# Nanobody variants against the ribonuclease P protein component

Target, the ribonuclease P protein component from Pseudomonadota: MHSLPRNCRLHKATEFAAIINLKYQVSGDLIQIYMKPNRLGYARLGLIVSKKIERHAVKRNRIKRILRETFRRNRLNDQTNEIDWVIRLRRSVAKNESIKLATETRLLMLQLQQCHG

Starting nanobody, numbered sequentially along its chain: EVQLVESGGGVVQPGGSLRLSCAASGFTFSDYIMYWYRQAAGIERELIASILSGGSAVYVDSVKGRFTISRDNSENTMYLQMNSLRAEDTGLYYCAASELLYGSESTPPTEFYWGQGTLVTVSS

This is the structural model for those sequences.
Amino acid sequence: MHSLPRNCRLHKATEFAAIINLKYQVSGDLIQIYMKPNRLGYARLGLIVSKKIERHAVKRNRIKRILRETFRRNRLNDQTNEIDWVIRLRRSVAKNESIKLATETRLLMLQLQQCHG
Amino acid sequence: EVQLVESGGGVVQPGGSLRLSCAASGFTFSDYIMYWYRQAAGIERELIASILSGGSAVYVDSVKGRFTISRDNSENTMYLQMNSLRAEDTGLYYCAASELLYGSESTPPTEFYWGQGTLVTVSS
């Protein structure tokens, strides 16, 4: 029998969730991702792709497009997802790292959703 | 000092099995998400599986059903059981870790830690 960790189990979670709007955050290799419950009935996405990390606007737009597409595909697999997502780029992403970026983003979002439950 | 030490890599025939281990020290193991990445020759490292402290795991499609990530928090060790190995599974396998933070205020982003890698060769 598998059991979820206490911070990912909903038993007694109502007491914990009633305290404040809490959020999870974790860093991967390329991104830092934040997840916070909301009460809107749908998911929202914020992106932080700074000029300090990637100075070329064309490359920043490509990175944002990859992240938005990953978000859109993840959201389609979750009918009622009341989560605010913020994704911050940690370092520049080369063209040959596009799949790595999408994969890391998808897996981390899936993992954090299991904590929200 | 954080250390992640992988072991269990080796040479195996297609269809065979290997079990990788990652021994962790220098942090509270149960506070961390643990990851396996792999790097084939000429390709960037890719995340293939991750696991929460309580055992909830996610996988990329290419390994789902063949690989099982697990952890033993009392031994500060993560594992990757690899079954039905294929030539395309050949590569360096890296353990990685980052802290899962829970709270309303955040300090600077958590560190992302890497192991040194263990080589898996699937030869026909």

All structures and binding effects described here are computed predictions, not measurements.

## 1. L52R

Binder L52, in CDR2, rests against Q111 and C115 on a target helix. Is the L52R variant predicted to bind worse than its parent, the starting design?

Prediction: Yes, far worse, so the parent stays. No reliable binding pose emerges. Arginine may be too long or too charged for this uncharged patch.

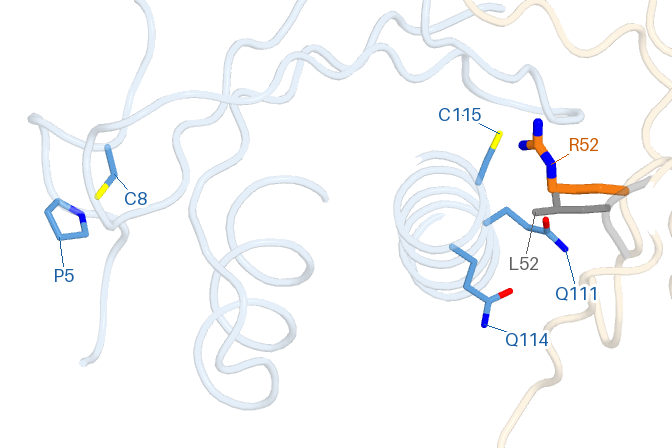
L52R near target Q111, Q114 and C115, with the old side chain gray, the new one orange and target residues blue. These views use one predicted model apiece and draw its polar contacts as dashes; the text follows the consensus of the predictions, so the two can differ.

## 2. F112V

Binder F112, in CDR3, covers target S27, G28 and D29, where a strand becomes a loop. Is F112V likely to hurt the interaction?

Prediction: No, it should help, and this variant becomes the parent. V112 keeps the S27 and G28 contacts, while binder Y37 now touches target D29 and hydrogen-bonds to its backbone. The smaller side chain may let the framework settle closer, although binder E44 also approaches the like-charged target E97.

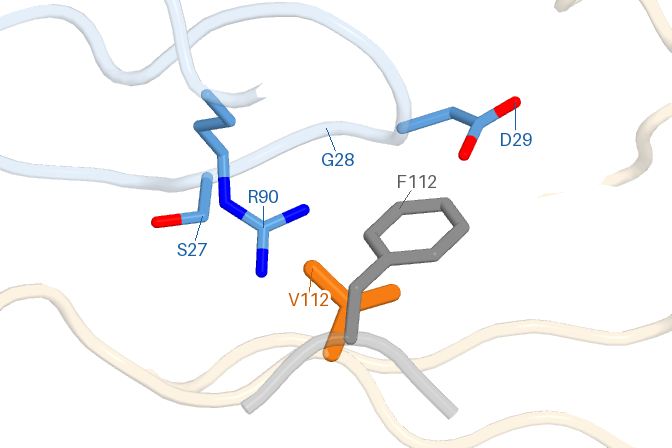
F112V beside target S27, G28, D29 and R90.

## 3. P109A

Binder P109, in CDR3, leans on Q32 in a target strand. Would P109A be expected to raise or lower binding?

Prediction: Neither; binding likely stays about the same, and proline is kept. A109 only grazes Q32, and binder S106 loses a backbone hydrogen bond with target N21. Both contacts appear to contribute little.

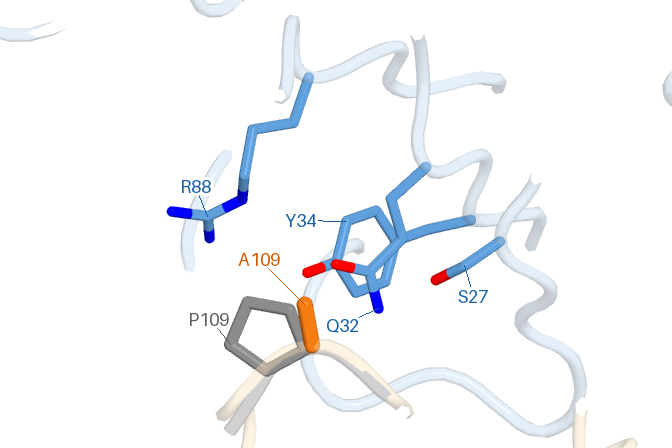
P109A with target S27, Q32, Y34 and R88.

## 4. L52N

In the parent, L52 touches target Q111, Q114 and C115. Should L52N go into an affinity-maturation round?

Prediction: It is optional; modelled binding seems unaffected, and leucine stays. N52 touches C115 and hydrogen-bonds to Q111, while binder I51 loses its backbone bond to that glutamine. The exchange may balance out, suggesting that a compact, neutral polar residue fits where arginine does not.

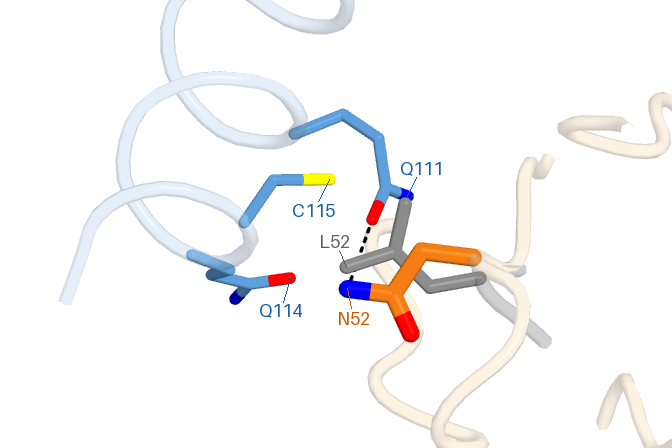
L52N beside target Q111, Q114 and C115.

## 5. S98A

Binder S98, in CDR3, hydrogen-bonds to the backbone of target S27. Would S98A be a step backward?

Prediction: No, a step forward, and this variant becomes the parent. A98 lightly brushes target V26 and S27, and binder L52 loses contact with target Q114. These contacts do not explain the gain. Perhaps serine's hydrogen bond fails to repay the cost of removing water from its hydroxyl.

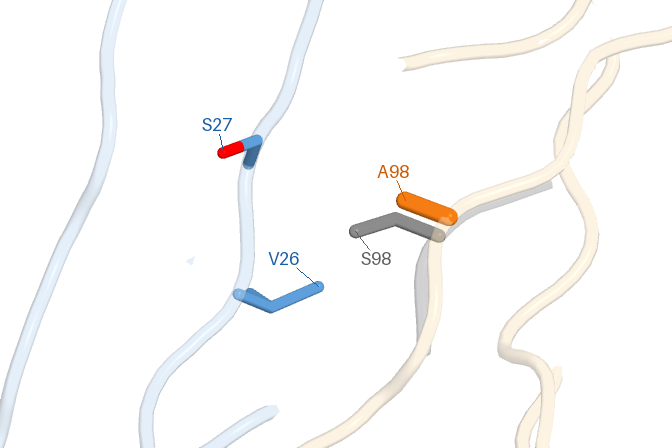
S98A next to target V26 and S27.

## 6. A98S and Y102R

In the binder's CDR3, A98 brushes target V26 and S27, and Y102 lies against target K23 and Y24. If the budget covers only variants that improve binding, does A98S with Y102R qualify?

Prediction: It does not; predicted binding falls sharply, and the parent stays. S98 finds no stable contact, R102 only skims target Q25, V26, Q111 and C115, and binder T110 loses its backbone bond to target S27. The binder seems to shift, but this pair alone cannot show which replacement is responsible.

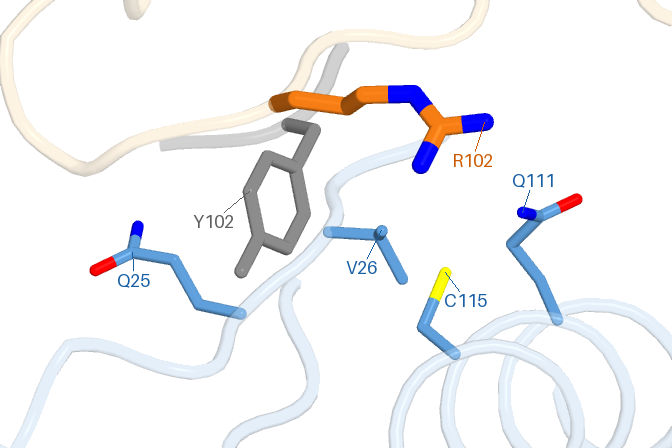
Y102R near target Q25, V26, Q111 and C115, with the old binder laid onto the new pose.

## 7. G54S and Y102R

Binder G54, in CDR2, has no lasting target contact, while Y102 meets target K23 and Y24. Is a variant with G54S and Y102R predicted to bind worse than the parent?

Prediction: No, better, and both replacements enter the parent. S54 makes no lasting contact either, and R102 rests on Y24. Binder Y35 gains contact with target G28, and binder L52 regains target Q114. Arginine can pair well with an aromatic ring, but neither replacement can be credited separately.

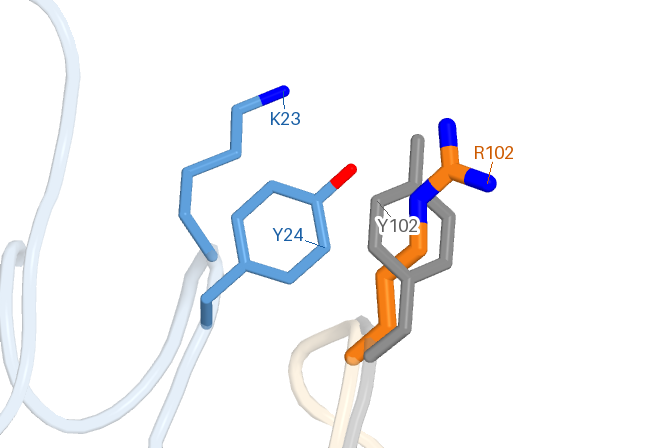
Y102R beside target K23 and Y24.

## 8. A98S

Binder A98 still just reaches target V26 and S27. Is A98S alone likely to hurt the interaction?

Prediction: Yes, it likely hurts a great deal, so alanine stays. S98 only grazes target D29, binder Y35 loses target G28, and binder L100 loses target Y24. The hydroxyl may disturb how CDR3 sits along the strand, which also makes A98S the likelier cause of the loss in variant 6.

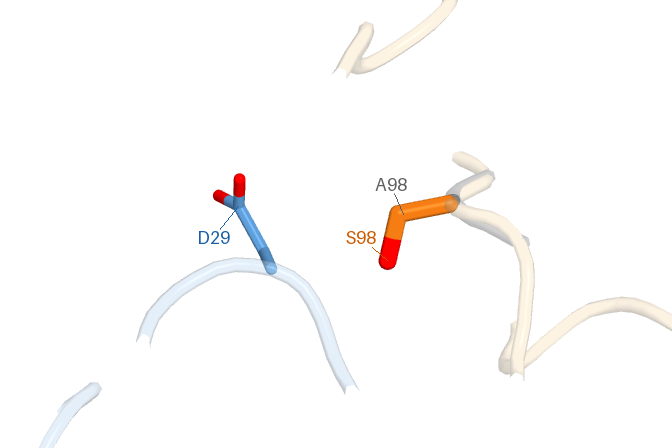
A98S near target D29, with the old binder laid onto the new pose.

## 9. D31R

Binder D31, in CDR1, makes no consistent contact with the target. Would D31R be expected to raise or lower binding?

Prediction: Neither; expected binding is about level, and the parent stays. R31 also remains unengaged, although binder Y35 loses contact with target G28. The charge reversal probably lies too far from the target to matter.

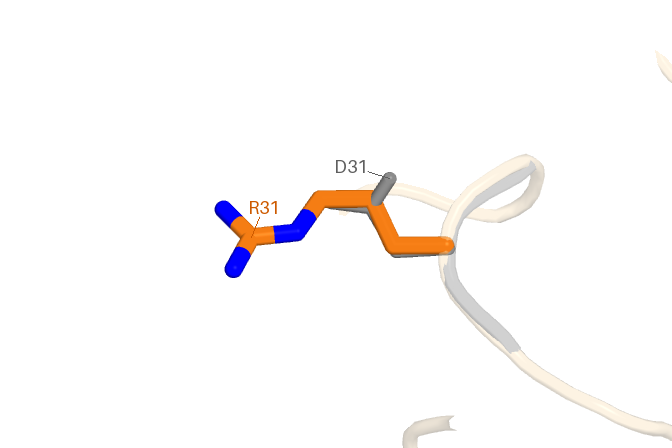
D31R, with no target residue close enough to be drawn.

## 10. S30T

Binder S30, also in CDR1, has no regular partner on the target. Should S30T go into an affinity-maturation round?

Prediction: It is optional; computed binding is essentially unchanged, and serine stays. T30 gains no contact, so its extra methyl group presumably has nothing on the target to rest against.

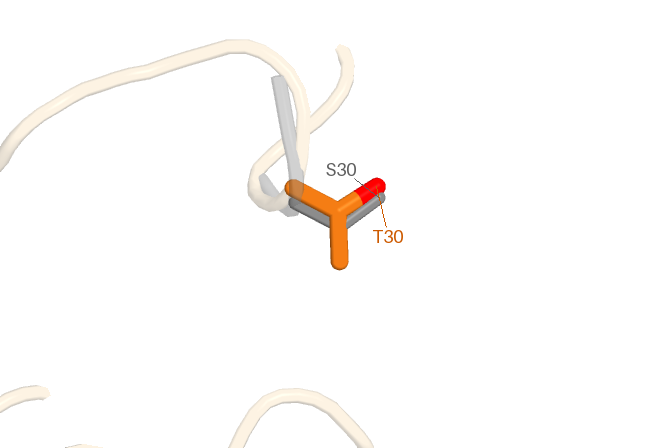
S30T, with no target residue near enough to show.

## 11. Y35L

Binder Y35, in CDR1, hydrogen-bonds to the backbone of target S27 and touches target S27, G28 and L108. Would Y35L be a step backward?

Prediction: Yes, modelled binding worsens greatly, and tyrosine stays. The variant cannot be placed reliably on the target. Leucine lacks the hydroxyl and reach that appear to let tyrosine bridge strand and helix.

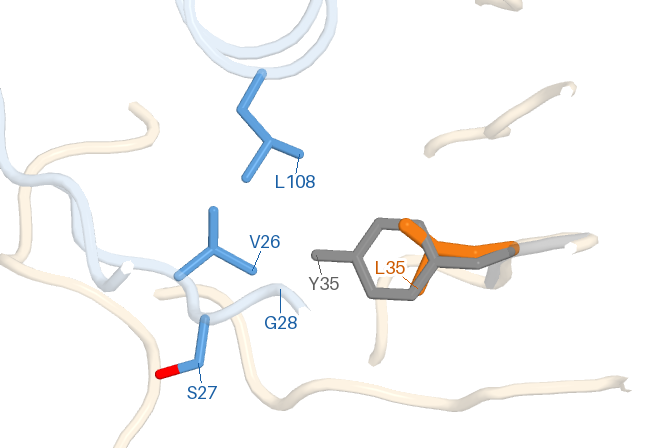
Y35L laid onto the parent's pose, near target V26, S27, G28 and L108.

## 12. V58R

Binder V58, in CDR2, nestles against L107, L110 and Q111 on the target helix. With a budget only for improvements, does V58R qualify?

Prediction: It does not; predicted binding drops steeply, and valine stays. No convincing complex forms in the model. A long, charged side chain probably suits this leucine-rich surface poorly.

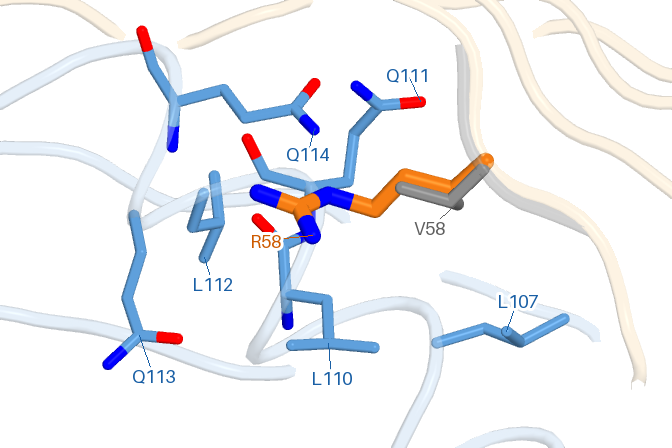
V58R laid onto the parent's pose, near target L107, L110 and Q111.

## 13. I33G and T110Q

Binder I33, in CDR1, touches target V26 and Q111. Binder T110, in CDR3, sits against target S27, forms a backbone hydrogen bond with it, and also hydrogen-bonds to target Q32. Is I33G with T110Q predicted to bind worse than the parent?

Prediction: Yes, far worse, and neither is kept. The pose becomes uncertain. Glycine removes a hydrophobic side chain and glutamine may be too long for threonine's bonding geometry, so either or both could be responsible.

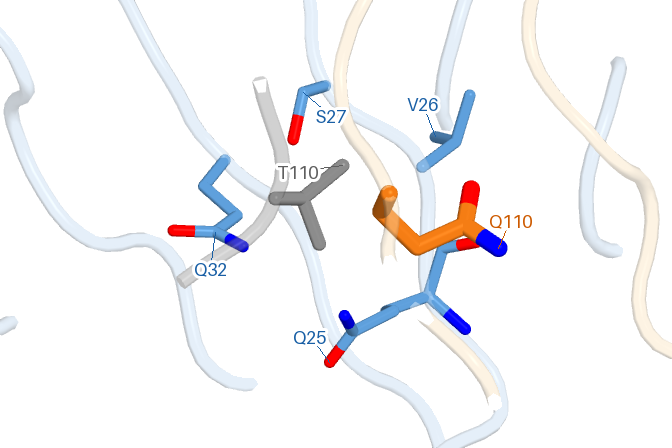
T110Q with target Q25, V26, S27 and Q32.

## 14. G103P

Binder G103, in CDR3, hydrogen-bonds backbone to backbone with target L22 and K23. Is G103P likely to hurt the interaction?

Prediction: Yes, it likely does, and glycine stays. P103 touches target K23 and Y24 without that bonding, and binder Y35 loses target G28. Proline has a constrained backbone and no amide hydrogen, which probably prevents the pairing.

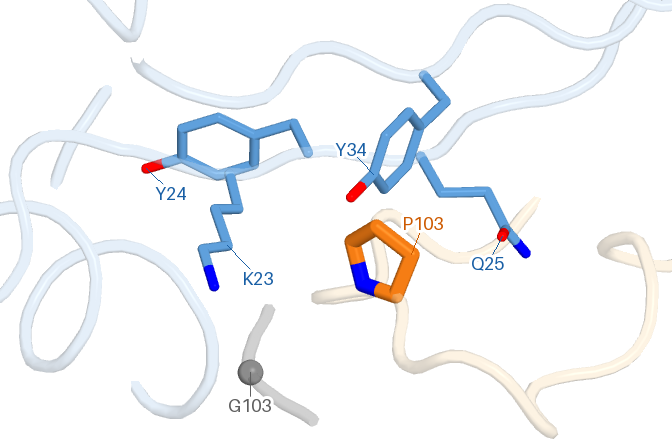
G103P near target K23, Y24, Q25 and Y34, with the old binder laid onto the new pose.

## 15. A98R

Binder A98 makes only glancing contact with target V26 and S27. Would A98R be expected to raise or lower binding?

Prediction: Lower it, most likely by a lot, so alanine stays. No dependable pose is found. Light contact need not mean spare room, and arginine probably crowds the strand or buries its charge.

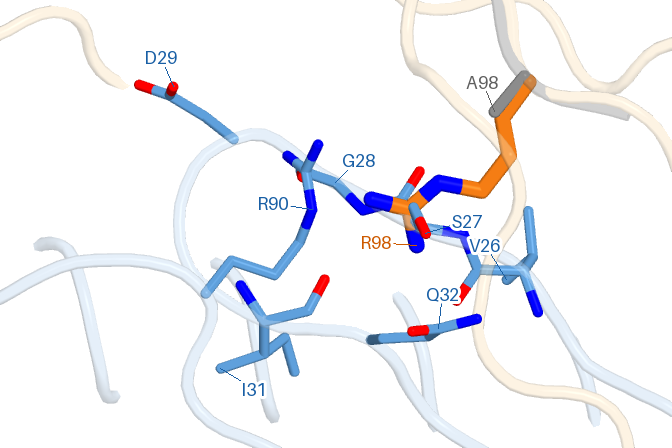
A98R laid onto the parent's pose, near target V26, S27, G28 and D29.

## 16. Y59N

Binder Y59, in CDR2, scarcely reaches target L107. Should Y59N go into an affinity-maturation round?

Prediction: No; it seems to undermine modelled binding severely, and tyrosine stays. The variant has no well-defined pose. So slight a contact does not explain the loss, though the ring may support the nanobody's own structure.

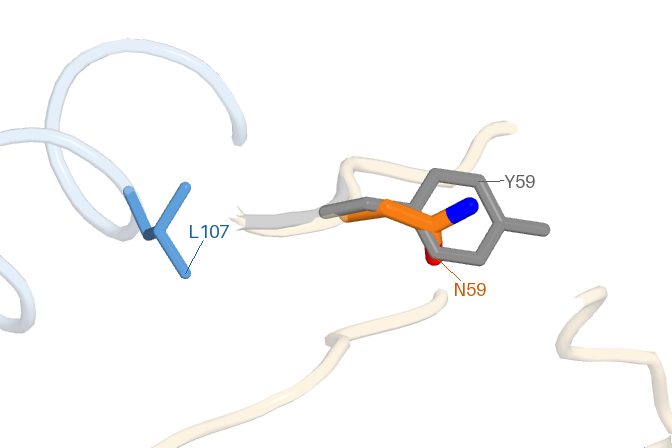
Y59N laid onto the parent's pose, near target L107.

## 17. A57Y

Binder A57, in CDR2, skims target Q111 and Q114. Would A57Y be a step backward?

Prediction: Yes, expected binding is far weaker, and alanine stays. The model cannot place the binder with confidence. A bulky ring may keep CDR2 from lying close to the helix.

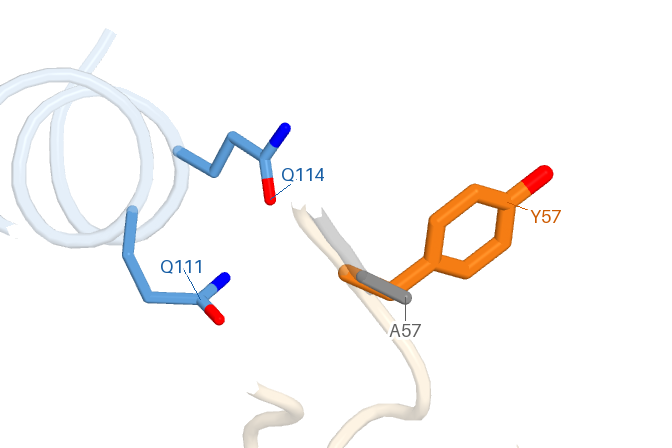
A57Y laid onto the parent's pose, near target Q111 and Q114.

## What the target wants from a binder

The best design is variant 7, which carries G54S, S98A, Y102R and F112V. It is predicted to bind far better than the start, with a confidently modelled interface.

Its sequence: EVQLVESGGGVVQPGGSLRLSCAASGFTFSDYIMYWYRQAAGIERELIASILSSGSAVYVDSVKGRFTISRDNSENTMYLQMNSLRAEDTGLYYCAAAELLRGSESTPPTEVYWGQGTLVTVSS

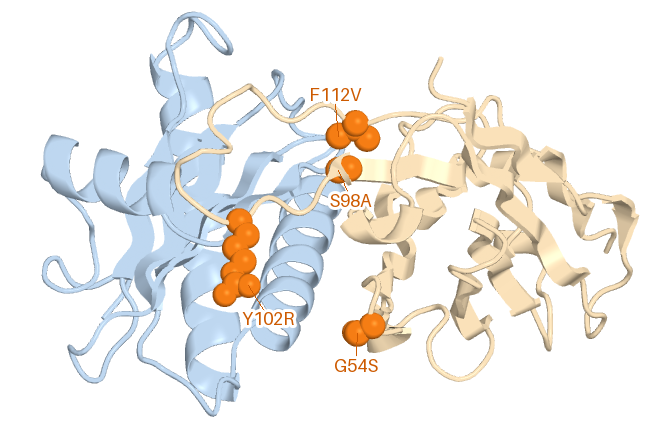
The final complex, with the target pale blue, the binder pale orange and side chains that differ from the start as orange spheres.

The predictions favor a binder that spans the target's helix around L107 to C115 and its Y24 to S27 strand. On the helix, hydrophobic binder residues L47, V58 and V60 cover the leucines, while S50, I51 and S56 hydrogen-bond to target Q111. Binder position 52 accepts leucine or asparagine. Binder Y35 and I33 bridge helix and strand, though I33 is never varied alone.

Along the strand and its flanks, the predictions favor backbone pairing through binder L101 and G103, alanine at 98, and valine over phenylalanine at 112. Binder T110 adds hydrogen bonds, and Y37 and R45 engage target D29. Binder S54 and R102 are favored as a pair, while the replacements at 30, 31 and 109 make little difference.

The predictions argue against arginine at binder positions 52, 58 and 98, serine at 98, proline at 103 and a bulky ring at 57. They also disfavor trading the binder's Y35 or Y59 for the smaller residues tried, and combining I33G with T110Q.